# Mutating a minibinder against a Roadblock/LAMTOR2 domain protein

The target was a Roadblock/LAMTOR2 domain-containing protein from Desulforapulum autotrophicum.

Target sequence: MMDWVLSICSAMGRVKGVDQYILVDSRGNILAHQMEKPESISPLVHSCGRRLSALGGENFIHAVFLRKNNRNLLIFPVGIYHLGVIKQAGMENAQVADAVMECLNRHSAKGA

Starting binder, 66 residues: MDEEFAALVRAIRERRFRFFFFIDDGRRYTVEVRSERDLPRREVERIARAMERRARRFAREVFRLL

## The site

The binder's first strand paired with a target strand running from H62 to K68. Its first helix met target loop residues N59 and F60, and its second lay against the target helix bearing L44, R51 and L55. Binder F20, R18 and R34 reached another target helix, around A97 and D98.

All structures and outcomes here were predicted by models, and none was tested experimentally. Each step mutated the working design, meaning the best one so far.

## Step 1: I12N + F21S + L66Q

Binder I12 touched target F60, F21 rested on target I61 and V64, and the terminal L66 met target L44. The variant came out behind in the prediction and was dropped. It could not be placed reliably, perhaps because all three hydrophobic side chains had become polar.

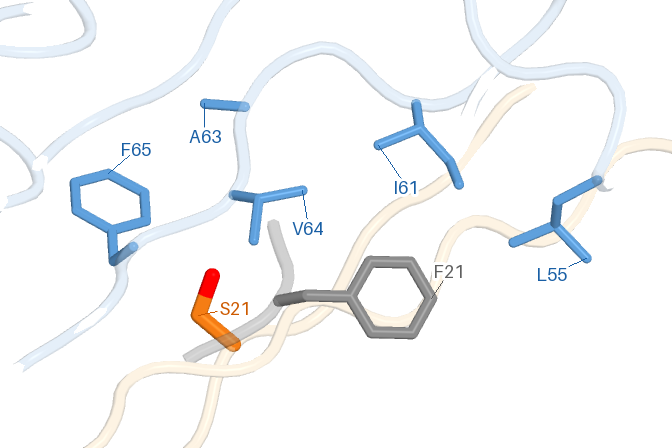
F21S overlaid on the earlier pose near target I61 and V64, with the old side chain gray, the new one orange and target residues blue. The close-ups each come from a single predicted structure, whose polar contacts are dashed; the text goes by what most predictions agree on, which may be fewer bonds.

## Step 2: E61S + L66M

In the second helix, E61 formed a salt bridge with target R51, while binder L66 touched target L44. The pair was predicted to be harmless but offered no gain and was not kept. S61 only grazed R51, and M66 met the target's L66 and K68. The salt bridge therefore seemed dispensable.

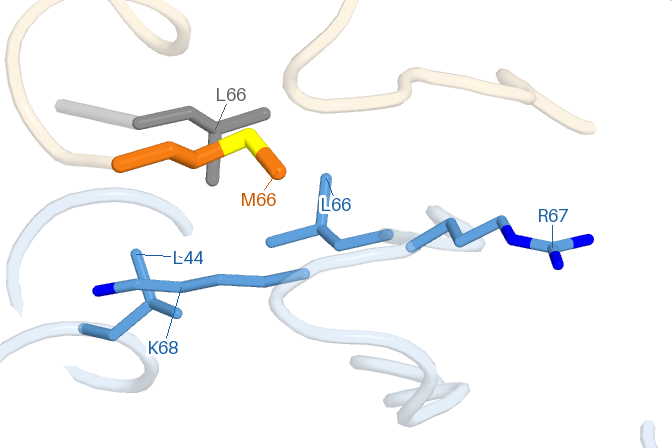
L66M among target L44, L66, R67 and K68.

## Step 3: R18K + D25Y + R54Y

Binder R18 touched target H62 and paired with target D98, loop residue D25 contacted target R67 through N69, and R54 leaned on target L55. Predicted affinity decreased, and the mutations were discarded. No dependable pose emerged to show why.

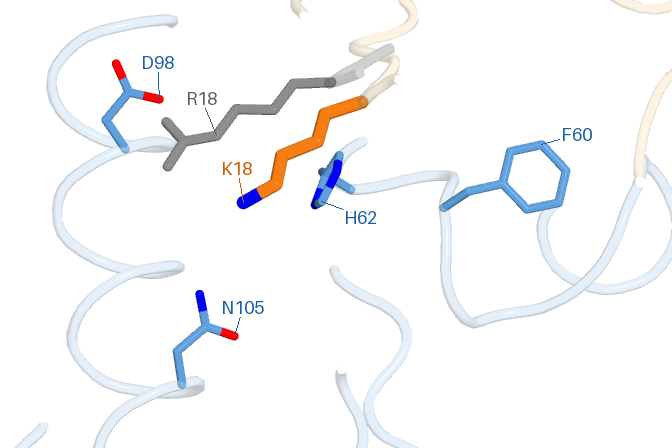
R18K near target F60, H62 and D98.

## Step 4: F20Y + F22D + D25E

On the first strand, F20 lay against target A63, F65 and A97, and F22 against target F65 and N93. D25 contacted target R67 through N69. This variant was a better predicted binder and became the working design.

Y20 kept the ring's contacts, added target A94 and hydrogen-bonded to target D98. D22 formed a salt bridge with target R67, while E25 did what D25 had done. Giving charged target residues polar partners probably helped, though no single mutation could be credited.

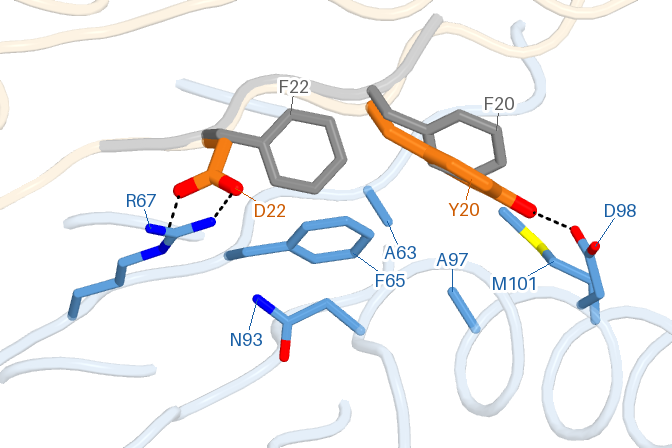
F20Y and F22D with target F65, R67, A97 and D98.

## Step 5: F5M + E36L + L66Q

F5, in the first helix, now touched target L55. Binder E36 sat in a loop without a lasting partner, and binder L66 met target L44 and K68. The combination was predicted to be very harmful and was rejected. Its placement was uncertain, so lost hydrophobic packing remained only a possible cause.

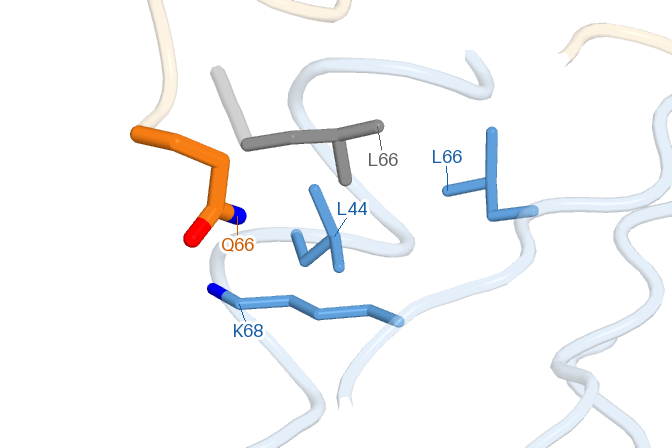
L66Q overlaid on the earlier pose beside target L44, L66 and K68.

## Step 6: F21Y

Midway along the pairing strand, F21 nestled against target L52, L55, H62 and V64. Predicted affinity increased, and Y21 was carried forward. Tyrosine preserved that packing and the backbone bonds to target A63 and F65, while adding a hydrogen bond to H62. Since only a hydroxyl had been added, that bond was the likely source of the gain.

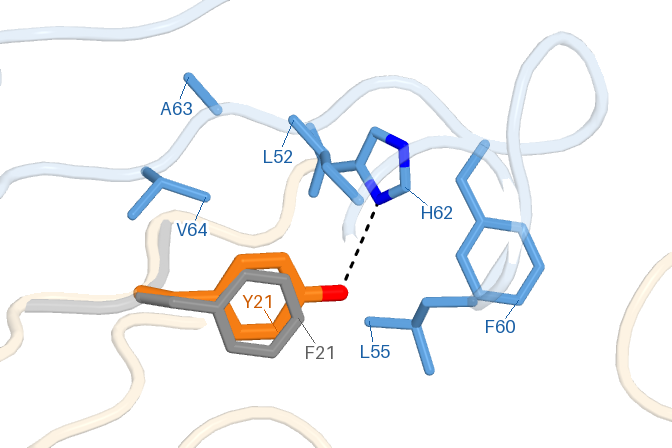
F21Y among target L52, L55, H62 and V64.

## Step 7: R18Q + E32P

R18 touched target I61 and formed a salt bridge with target D98, while E32, on the second strand, brushed target A94. The variant fell far behind in the prediction and was set aside. No clear binding position was found. Glutamine removed a charge, and proline, lacking a backbone NH, may have disrupted the strand.

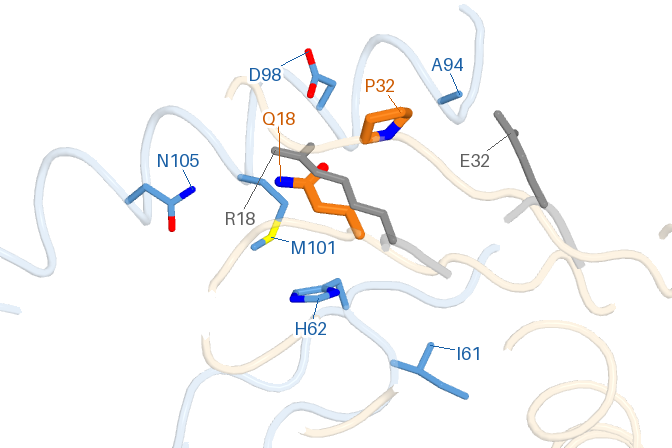
R18Q and E32P near target I61, A94 and D98.

## Step 8: I12Y + F19T + E32V

I12 rested on target F60, F19 made backbone hydrogen bonds with target I61 and A63, and E32 skimmed target A94. The result, a much poorer predicted binder, was dropped. Y12 reached target F60 and H62, and V32 stayed peripheral. T19 bonded to H62 instead of its former partners, suggesting distorted strand pairing.

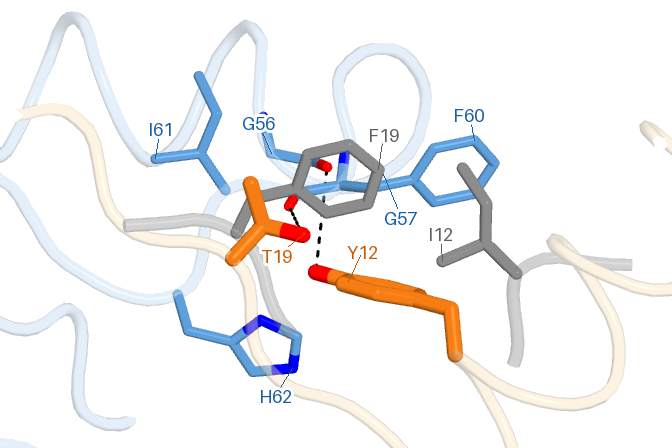
F19T and I12Y with target F60, I61 and H62.

## Step 9: Y20F + Y21F

Besides packing their rings, Y20 and Y21 hydrogen-bonded to target D98 and H62, respectively. Predicted affinity decreased sharply, so both tyrosines stayed. The phenylalanines still packed against the target but lost both side-chain hydrogen bonds. The loss appeared larger than the gain in step 6, hinting that the Y20 hydroxyl mattered too.

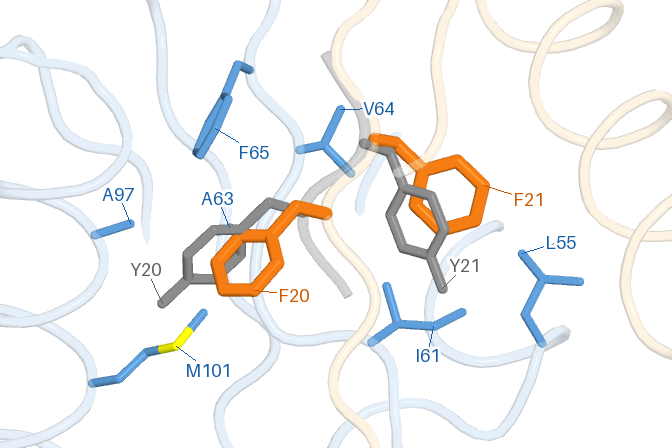
Y20F and Y21F against target L55, A63, V64, F65 and A97.

## Step 10: I12V + R13V

In the first helix, I12 touched target F60 and R13 touched target N59. The pair was predicted to be helpful and entered the working design. Both valines kept those partners, and binder F19 gained contact with F60 as binder F5 lost it. Smaller side chains may have let the target loop settle differently, but the contacts gave no clear explanation.

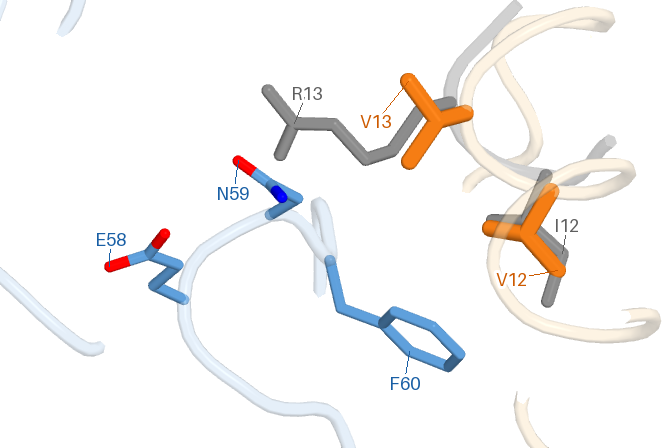
I12V and R13V beside target E58, N59 and F60.

## Step 11: F19L + R34Y + L66I

F19 lay against target F60, second-strand R34 formed a salt bridge with target D98, and binder L66 touched target L44. This set came out well behind in the prediction and was not kept. L19 and I66 retained the old contacts, whereas Y34 moved to target A94. Losing the salt bridge was a plausible cause, though not an isolated one.

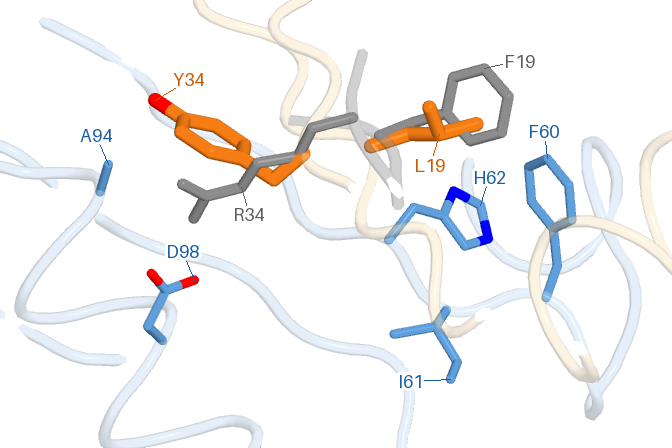
F19L and R34Y with target F60, A94 and D98.

## Step 12: Y20F + E25Y + L65E

Y20 hydrogen-bonded to target D98, E25 contacted target R67 through N69, and L65, ending the second helix, covered target S47, C48 and R51. Predicted affinity dropped steeply, and the working design stood. The pose was unresolved, but losing a hydroxyl and putting a charge at a packing position could each have contributed.

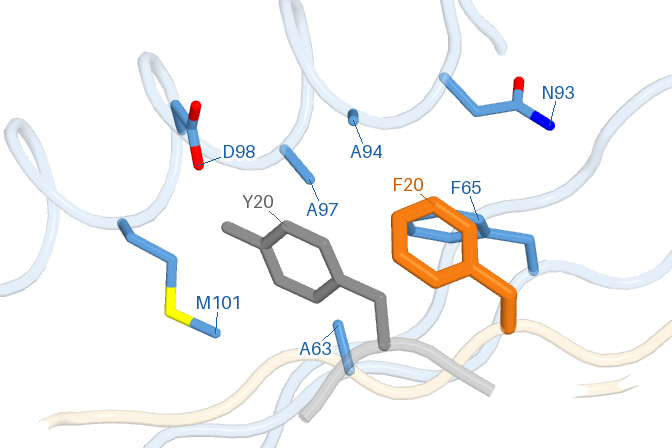
Y20F overlaid on the earlier pose near target F65, A97 and D98.

## Step 13: V13I + F17I + D24G

V13 touched target N59. At opposite ends of the first strand, F17 grazed target I61 and D24 lay against target R67. These mutations were predicted to be strongly harmful and were discarded.

I13 and I17 behaved much like their predecessors, but G24 scarcely reached R67, and binder E25 lost its backbone bond to R67 and its packing on target K68. Flexible glycine may have frayed the strand's end.

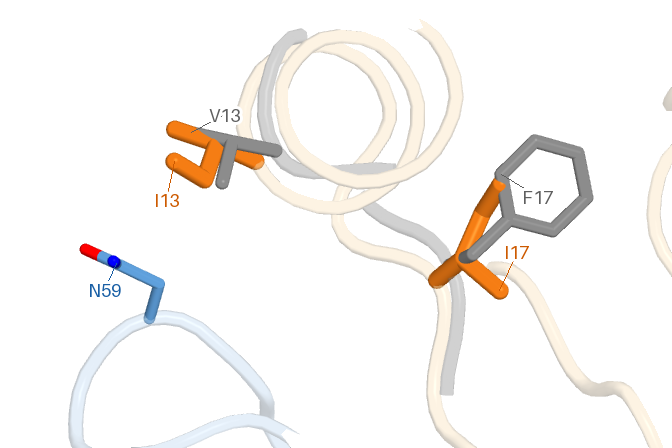
V13I and F17I with target N59.

## Step 14: V13R + L66I

V13 met target N59, and binder L66 met target L44. Predicted affinity was essentially unchanged, so the working design remained. R13 found no stable partner, while I66 still touched L44. This tolerance hinted that I12V mattered more in step 10, and that L66I was not the main problem in step 11.

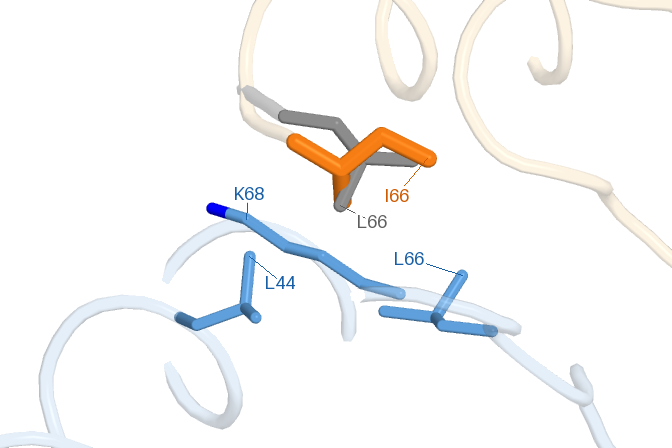
L66I beside target L44, L66 and K68.

## Step 15: D24E + E25Y

D24 rested on target R67, while E25 hydrogen-bonded to the backbones of target R67 and N69 and touched target K68. The variant was a poorer predicted binder and was dropped. E24 kept its contact, but Y25 lost the bond to N69. That loss, or the removal of negative charge near K68, may have been responsible.

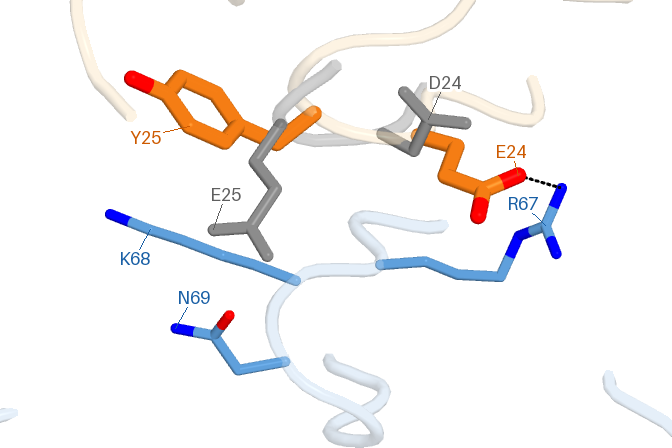
D24E and E25Y along target R67, K68 and N69.

## Step 16: Y20I + E25W + E61Q

Y20 spanned target A63, F65, A94, A97 and D98, E25 lay along target R67 through N69, and E61 only brushed target R51. The prediction put this variant far behind, and it was rejected. It had no trustworthy pose. Given step 2, the changes at positions 20 and 25 were likelier causes than E61Q.

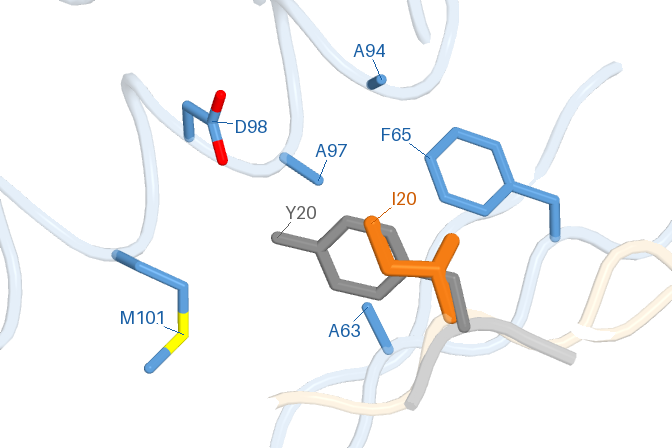
Y20I near target A63, F65, A97 and D98.

## The final design: I12V + R13V + F20Y + F21Y + F22D + D25E

The best design came from step 10 and included the mutations of steps 4 and 6. It was a far better predicted binder than the start, with a confidently modelled interface.

Final sequence: MDEEFAALVRAVVERRFRFYYDIDEGRRYTVEVRSERDLPRREVERIARAMERRARRFAREVFRLL

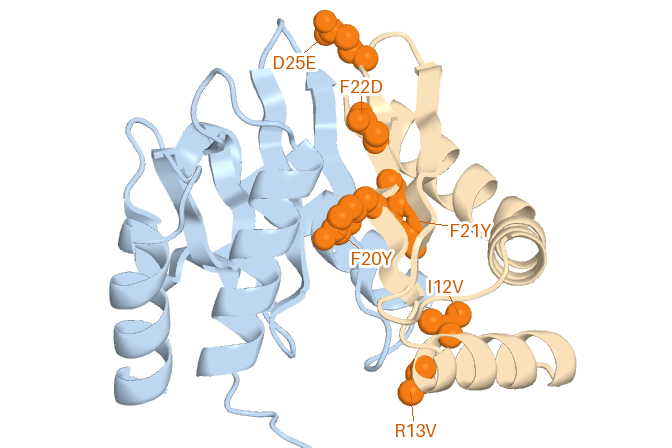
The final complex, with the target pale blue, the binder pale orange and side chains differing from the start as orange spheres.

## What this target wanted

The predictions favored a binder strand paired along target I61 to R67, with tyrosines at positions 20 and 21 that combined packing with hydrogen bonds to target D98 and H62. The evidence was cleanest for Y21, the only mutation made alone. They also favored complementary charges: binder R18 and R34 near target D98, and acidic residues at 22, 24 and 25 near target R67 and K68.

Hydrophobic side chains completed the modelled interface, with binder V12 and F19 on target F60, and binder F58, L65 and L66 along the target helix from L44 to L55. Binder positions 13 and 61 tolerated some change, as did 66 when it stayed hydrophobic. The predictions disfavored combinations that removed the partners of target D98, made packing positions polar, introduced glycine or proline into the strands, or put a bulky aromatic at position 25.